# Editing a minibinder against a Rap1a immunity protein domain

The target is a Rap1a immunity protein domain-containing protein from unclassified Hydrogenophilales, possibly just one domain of it. The binder has 85 residues in three helices. Every structure and outcome here is computed rather than measured.

Target sequence: MNIIKKTIAAIVIAAASMPTQAEFVTGNQLANDLRERAKYETGNGGLTYGAISSSGFISGVADFANDGKHVCFPEATTSGQVNAVVTKYVLDNPQDWNESAVDLVYMAIREAFPCKKKGAK

Starting binder sequence: SQLERLIERVRRAQAAVNAIIAEIAQEAEESGDPKIIRLAERMISILIILQIKRLVALAEVIAGPGTLEERIERLERKKREREGQ

Predicted starting complex, target first:
């Protein structure tokens, strides 16, 4: 068996170990992962599974949110910018870490990149 | 429908990432260099983890209790109440 195919299979199995039906990722776990990412970006830590995982997680919510109705990304928006926005929101609001991680990420994105409303200010 | 459009965007994004993985794997194998092969395996592992967590997030957005709009309205109300103090 090709070692690359073996590596792919192992990663799929590990990452597909989602919590059974009762629990989703919370803001507590997300905040921990985002702190690891921040250490990596400032040279104070290595690239960890948590840092990579949180980046993928945020990208998934951003893909969902990109609907042109509640969220409107400016043309030059980058994934790094979205990650930075979400990281600031989550880490600045520890009182919300008991909430669902996806809901916090979506709220961060919606607050930072709102579409223009009728009667725009 | 909105769900069908989302599935199509995800499918398209996954196909693009899978194509990049295939190119990286092919170039590494053609090189025959163990150092390049090891680097390629690390890069591919990162890409796979990103892709899987992307899908997990989408699944959790869709499968959460109630509608997303209801959940977000509750959080927005909670925030307004804090800021109104």
């Amino acid at each position: 068996m090709n070692i690359i195919k073996k590596t792919i299979a192992a990663i799929v199995i590990a990452a597909a170990s989602m919590p059974t039906q009762a629990e989703f990722v919370t803001g507590n776990q997300l905040a921990n992962d985002l702190r690891e990412r921040a250490k990596y970006e400032t040279g104070n830590g290595g690239l960890t599974y948590g840092a990579i995982s949180s980046s993928g997680f945020i990208s998934g919510v951003a893909d969902f949110a990109n609907d042109g109705k509640h969220v409107c990304f400016p043309e030059a928006t980058t994934s790094g910018q979205v990650n930075a926005v979400v990281t600031k929101y989550v880490l600045d609001n520890p009182q919300d870490w008991n909430e669902s991680a996806v809901d916090l990420v979506y709220m961060a994105i919606r607050e930072a990149f709102p579409c223009k409303k009728k009667g725009a200010k | 429908s909105q769900l069908e459009r989302l599935i199509e965007r995800v499918r398209r994004a996954q196909a693009a990432v899978n194509a990049i993985i295939a190119e990286i794997a092919q170039e590494a194998e053609e090189s025959g260099d163990p150092k390049i092969i090891r680097l390629a395996e690390r890069m591919i592992s990162i890409l796979i983890i990103l892709q899987i967590k992307r899908l997990v997030a989408l699944a959790e957005v869709i499968a959460g209790p109630g509608t997303l709009e209801e959940r977000i309205e509750r959080l927005e109300r909670k925030k307004r109440e804090r800021e109104g103090q």

The site is mostly helical. One target stretch runs from Tyr49 past Gly56 and Gly60 to Asp63 and Phe64, and mainly faces binder helix 2. Another, including Asp103, Tyr106, Met107 and Arg110, faces helix 3. The starting design is the first running best.

## Trial 1: I49T, R82K

My read on I49T with R82K: probably a loss in predicted affinity. Binder Ile49 rests against target Tyr49 and Ile52, while binder Arg82 pairs with target Asp96. The variant cannot be placed reliably, so its contacts are unknown. A smaller, polar threonine may cover the hydrophobic patch poorly, but the edits are not separated.

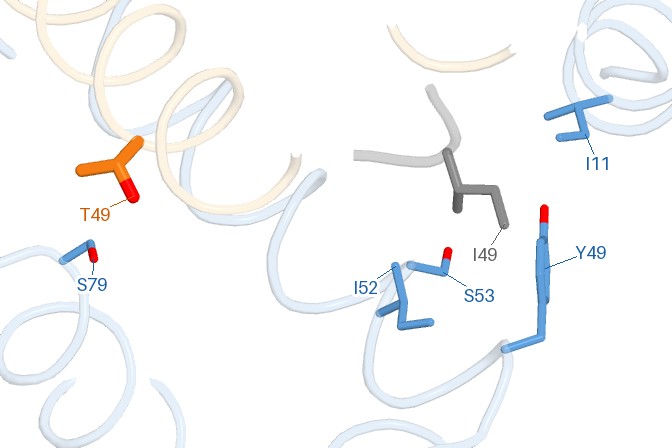
I49T, laid onto the earlier pose, near target Tyr49 and Ile52, with the old side chain gray, the new one orange and target residues blue. The close-ups each come from a single predicted structure, whose polar contacts are dashed; the text goes by what most predictions agree on, which may be fewer bonds.

## Trial 2: A25K, R54H, R74E

With A25K, R54H and R74E applied, predicted binding is sharply reduced. Beforehand, binder Ala25 grazes target Ile4, and binder Arg54 and Arg74 form salt bridges with target Asp63 and Glu99, respectively. No dependable pose emerges afterward. Mostly neutral histidine and negative glutamate are plausibly poor partners for those acids.

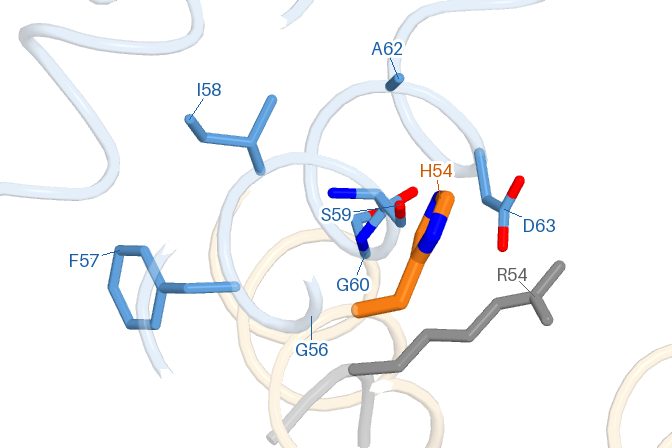
R54H, laid onto the earlier pose, near target Gly60 and Asp63.

## Trial 3: K53Q

Set against the running best, the K53Q variant is predicted to bind less well. Lys53, on binder helix 2, lies along target Tyr49, Ser53 and Gly56 and hydrogen-bonds to the tyrosine. Glutamine is shorter and uncharged, but the variant's placement is too uncertain to show what it loses. The starting design stays.

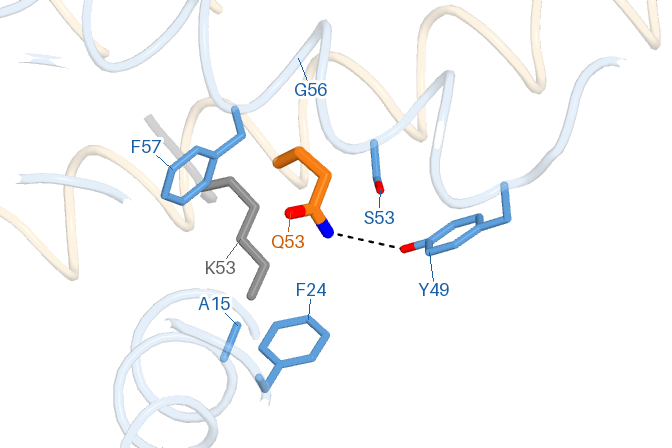
K53Q near target Tyr49, Ser53 and Gly56.

## Trial 4: R54K, V61I, I72V

The R54K, V61I, I72V variant is a stronger predicted binder than the running best. On helix 2, Lys54 keeps the salt bridge to target Asp63 and adds packing against target Gly56 and Ser59. Binder Ile61, larger than valine, retains target Phe64 and Val102 and also reaches the target's Val61. On helix 3, Val72 keeps target Asp103 and Tyr106 and adds Met107.

A closer fit may explain the gain, which comes although binder Arg74 loses its salt bridge. All three edits carry forward, with the credit undivided.

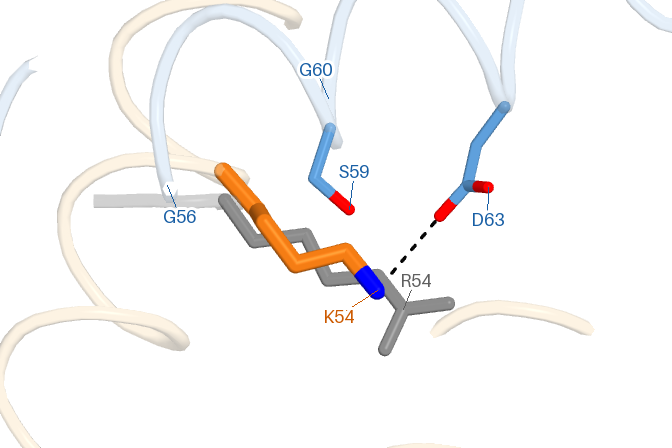
R54K near target Gly56, Ser59, Gly60 and Asp63.

## Trial 5: K53Q

The binder with K53Q is a much weaker predicted hit than the new running best. Gln53 still hydrogen-bonds to target Tyr49 and touches Ser53 and Gly56, but no longer packs against the tyrosine. The hydrogen bond alone seems insufficient, which points to lysine's reach or charge.

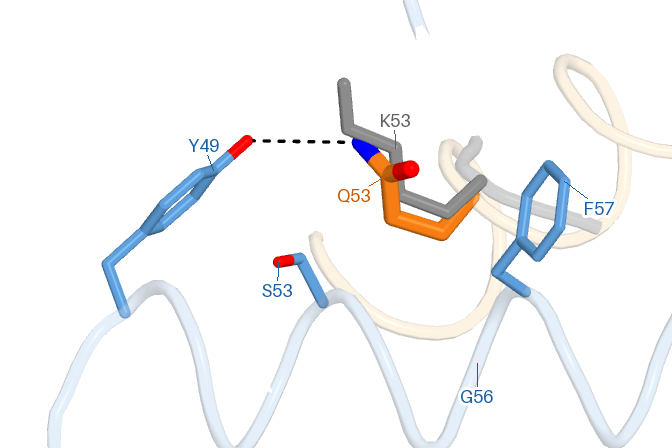
K53Q beside target Tyr49, Ser53, Gly56 and Phe57.

## Trial 6: L50K

My read on L50K: probably a large loss in predicted affinity. Leu50, on helix 2, covers target Ile52 and Ser55, whereas lysine meets Ser55 and Gly56. The pose shifts, and binder Glu41, Ile44 and Ile46 lose hold of target Thr7, Ile8 and Ile52, respectively. The cost may lie in this wider slippage.

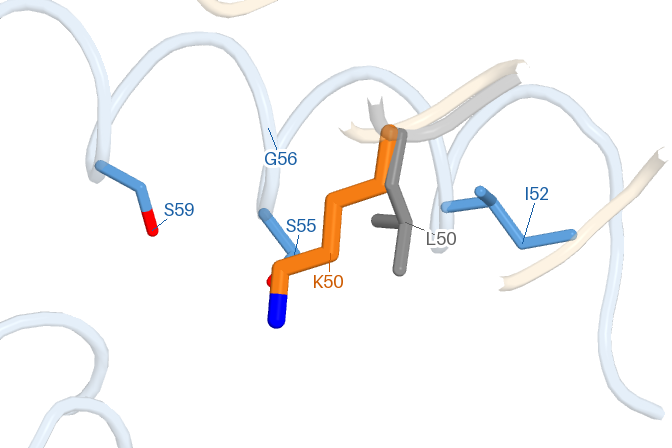
L50K near target Ile52, Ser55 and Gly56.

## Trial 7: I46S, E73R, E76D

With I46S, E73R and E76D applied, binding is expected to be reduced. Binder Ile46 sits against target Ile52, which the small serine hardly reaches. On helix 3, Arg73 loses glutamate's faint contact with target Arg110, while Asp76 preserves the contacts with target Met107 and Arg110. Binder Glu60 also lets go of target Phe24 and Val25. Lost packing or repulsion between the arginines could contribute.

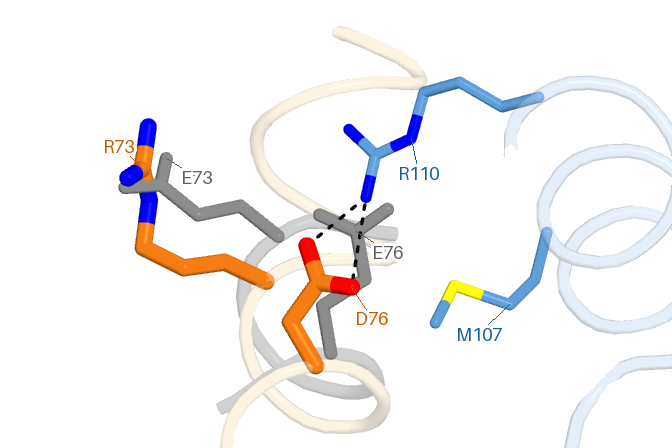
E76D and E73R near target Met107 and Arg110.

## Trial 8: R9T

Set against the running best, the R9T variant is indistinguishable in predicted binding. On helix 1, Arg9 hydrogen-bonds to the backbone of target Asp63, and threonine leans against that residue instead. Binder Ala57 loses contact with target Gly60. The exchange appears even, and the edit is not kept.

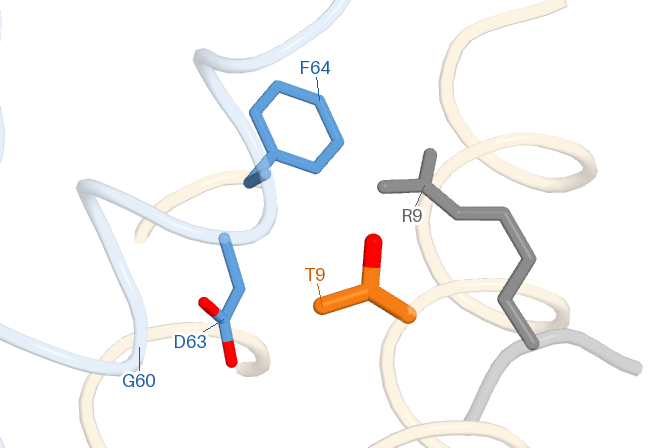
R9T, with the old binder laid onto the new pose, near target Asp63 and Phe64.

## Trial 9: L6A, E60N, E76A

The L6A, E60N, E76A variant is modelled as a stronger binder than the running best. On helix 1, Ala6 settles against target Phe64, which leucine only brushes in the running best. On helix 2, Asn60 keeps the contact with target Phe24 and the hydrogen bond to the Val25 backbone, and adds target Val102. Ala76 gives up its salt bridge to target Arg110, but binder Glu73 takes it over.

A neutral amide may suit the hydrophobic surroundings of position 60 better than a charge, though no edit is isolated. All three carry forward.

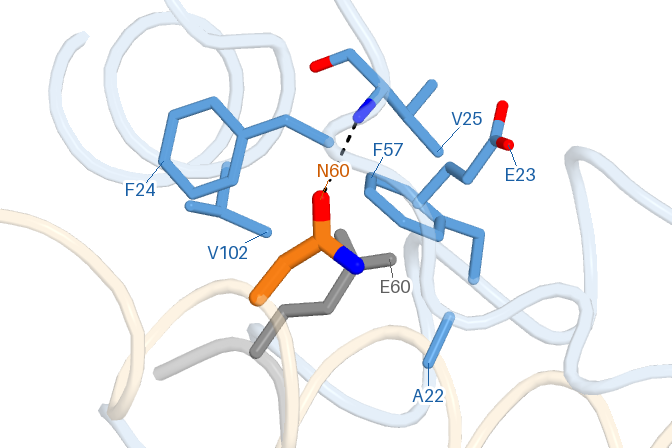
E60N near target Phe24, Val25 and Val102.

## Trial 10: R71Q

The binder with R71Q is a far weaker predicted hit than the running best. Arg71, on helix 3, lies against target Asp103 and forms a salt bridge with it. Glutamine cannot supply that charge, and the variant finds no trustworthy pose. The pair probably anchors the helix.

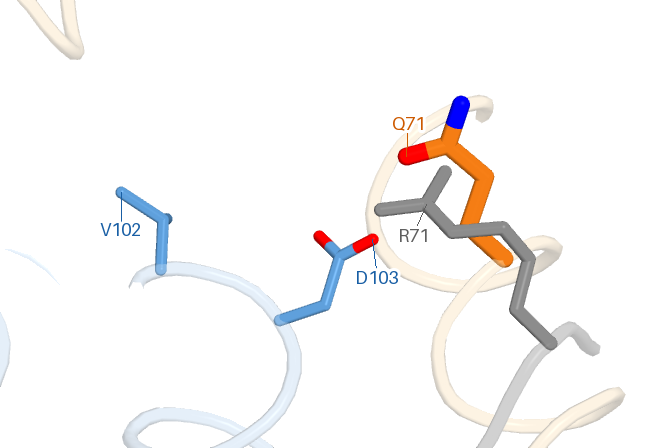
R71Q near target Val102 and Asp103.

## Trial 11: E29P, R42K, E73N

My read on E29P, R42K and E73N: probably no real difference in predicted affinity. Pro29, on helix 1, drops glutamate's hydrogen bond to target Asn2. Binder position 42 has no lasting contact either way. Asn73 replaces the salt bridge to target Arg110 with a hydrogen bond, which may be an adequate substitute. None is kept.

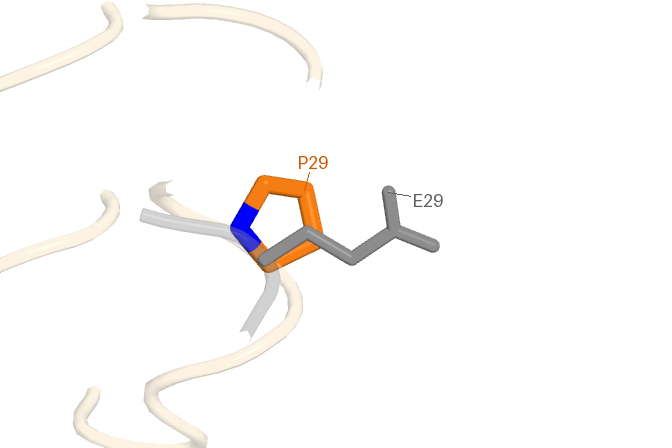
E29P, with the old binder laid onto the new pose and no target residue close enough to draw.

## Trial 12: Q2V, R42L, A76M

With Q2V, R42L and A76M applied, predicted binding is maintained. Binder Val2 loses a glancing contact with target Phe64, and position 42 remains unengaged. Met76 spreads over target Met107, Arg110 and Glu111, reaching farther than alanine. The added contact brings no evident net benefit, and the running best stands.

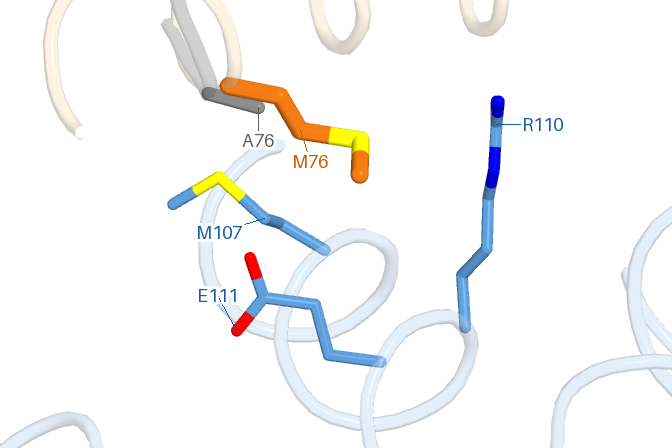
A76M near target Met107, Arg110 and Glu111.

## Trial 13: R9T

Set against the current running best, the R9T variant shows superior predicted binding. Thr9 trades arginine's hydrogen bonds to the backbone of target Asp63 and Phe64 for packing against Asp63. This time binder Arg5 engages target Phe64, hydrogen-bonding to its backbone, and binder Ile21 meets target Ile8, while binder Ile52 and Ala57 lose some contact.

Nearby Ala6, absent in trial 8, may let helix 1 settle differently around the shorter side chain. R9T carries forward.

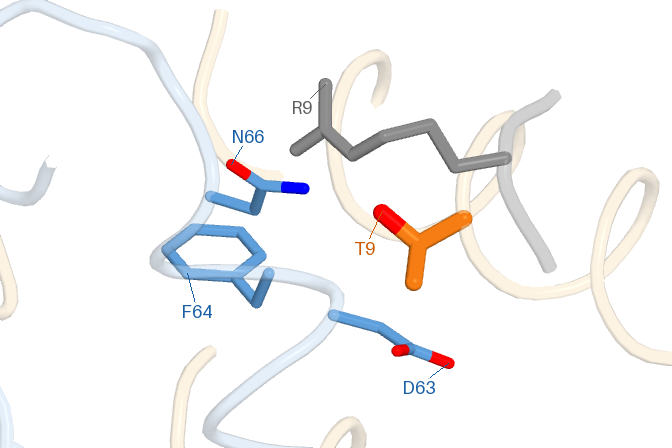
R9T near target Asp63, Phe64 and Asn66.

## Trial 14: K53Q

The K53Q variant of this binder is predicted to be weaker than the running best. Gln53 retains target Ser53 and Gly56 but loses both packing and hydrogen bonding with Tyr49. Binder Asn60 also loses its bonds to the backbone of target Glu23 and Val25. Lysine may help seat the helix beyond its own contacts.

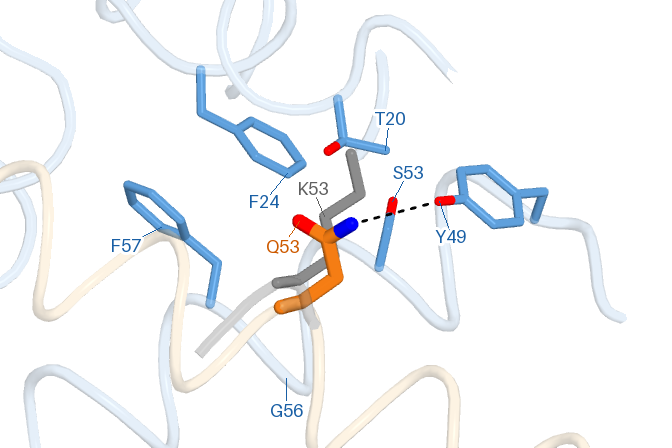
K53Q near target Phe24, Tyr49, Ser53 and Gly56.

## Trial 15: E29D

The binder with E29D is a comparable predicted hit to the running best. Glu29 rests against target Asn2 and Ile4, while the shorter aspartate only skims Met1 and Ile4. As in trial 11, contact with the target's N-terminus seems to matter little. Glu29 stays.

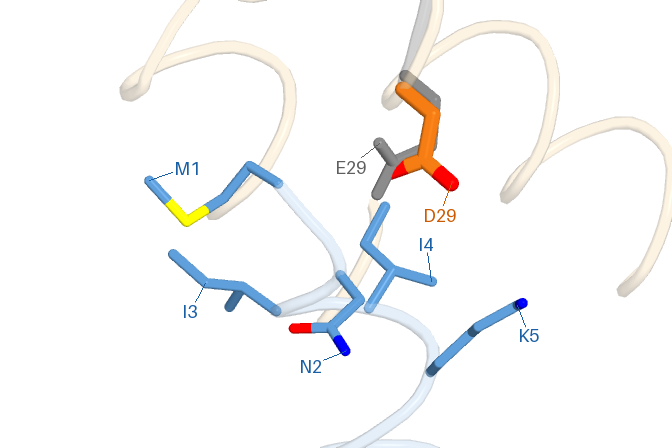
E29D near target Met1, Asn2 and Ile4.

## Trial 16: E29K, L68F

My read on E29K with L68F: probably a steep loss in predicted affinity. The binder adopts a different pose, with position 29 leaving the target's N-terminus for target Leu47, Thr48 and Tyr49. Leu68, on helix 3, fits among target Phe64, Asp103 and Tyr106, whereas phenylalanine meets Val102 and Tyr106. The ring may be too bulky, though the charge reversal could also be responsible.

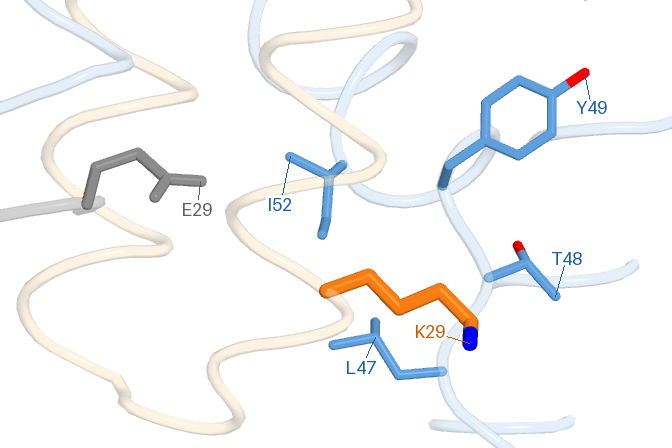
E29K, with the old binder laid onto the new pose, near target Leu47, Thr48 and Tyr49.

## Trial 17: I20E, L50K

With I20E and L50K applied, predicted binding is enhanced. Position 20, on helix 1, makes no stable target contact before or after. Lys50 keeps leucine's packing against target Ile52 and Gly56 but leaves Ser55. Binder Glu41 and Lys53 lose their hydrogen bonds to target Thr7 and Tyr49.

These contacts do not explain the gain. Unlike in trial 6, lysine stays on target Ile52, perhaps because of I20E or the edits adopted since. Both edits are kept.

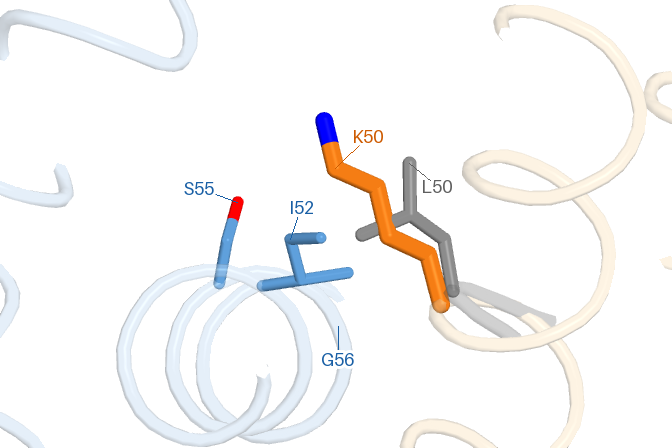
L50K beside target Ile52, Ser55 and Gly56.

## What the target wants

The trial 17 design is the overall best, with far better predicted binding than the start. It carries L6A, R9T, I20E, L50K, R54K, E60N, V61I, I72V and E76A.

Final binder sequence: SQLERAIETVRRAQAAVNAEIAEIAQEAEESGDPKIIRLAERMISILIIKQIKKLVALANIIAGPGTLEERVERLARKKREREGQ

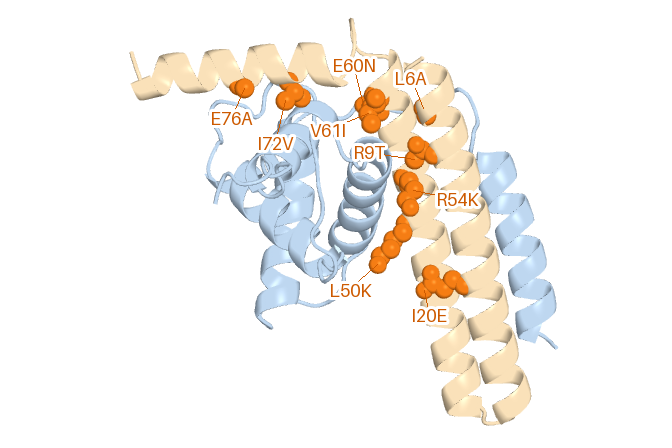
The final complex, with the target pale blue, the binder pale orange and side chains that differ from the start as orange spheres.

The predictions favor positive side chains facing the target's acids, particularly binder Arg71 at target Asp103 and binder Lys54 at target Asp63. They consistently prefer lysine to glutamine at binder position 53, where it lies along target Tyr49.

They also favor aliphatic packing: binder Ile46 and Ile49 around target Ile52, and binder Ile61, Leu68 and Val72 across the surface formed by target Phe64, Val102 and Tyr106. The preferred design has a neutral Asn60 bonding to the target's backbone, and small Ala6 and Thr9 beside target Phe64 and Asp63.

The changes to avoid are glutamine at binder positions 53 and 71 and, less certainly because they come in combination, histidine at 54, small polar residues at 46 and 49, and an aromatic ring at 68. Binder positions 42 and 76 appear tolerant. The predicted value of Thr9 and Lys50 depends on the rest of the binder, so an edit can be worth retesting once the design has changed.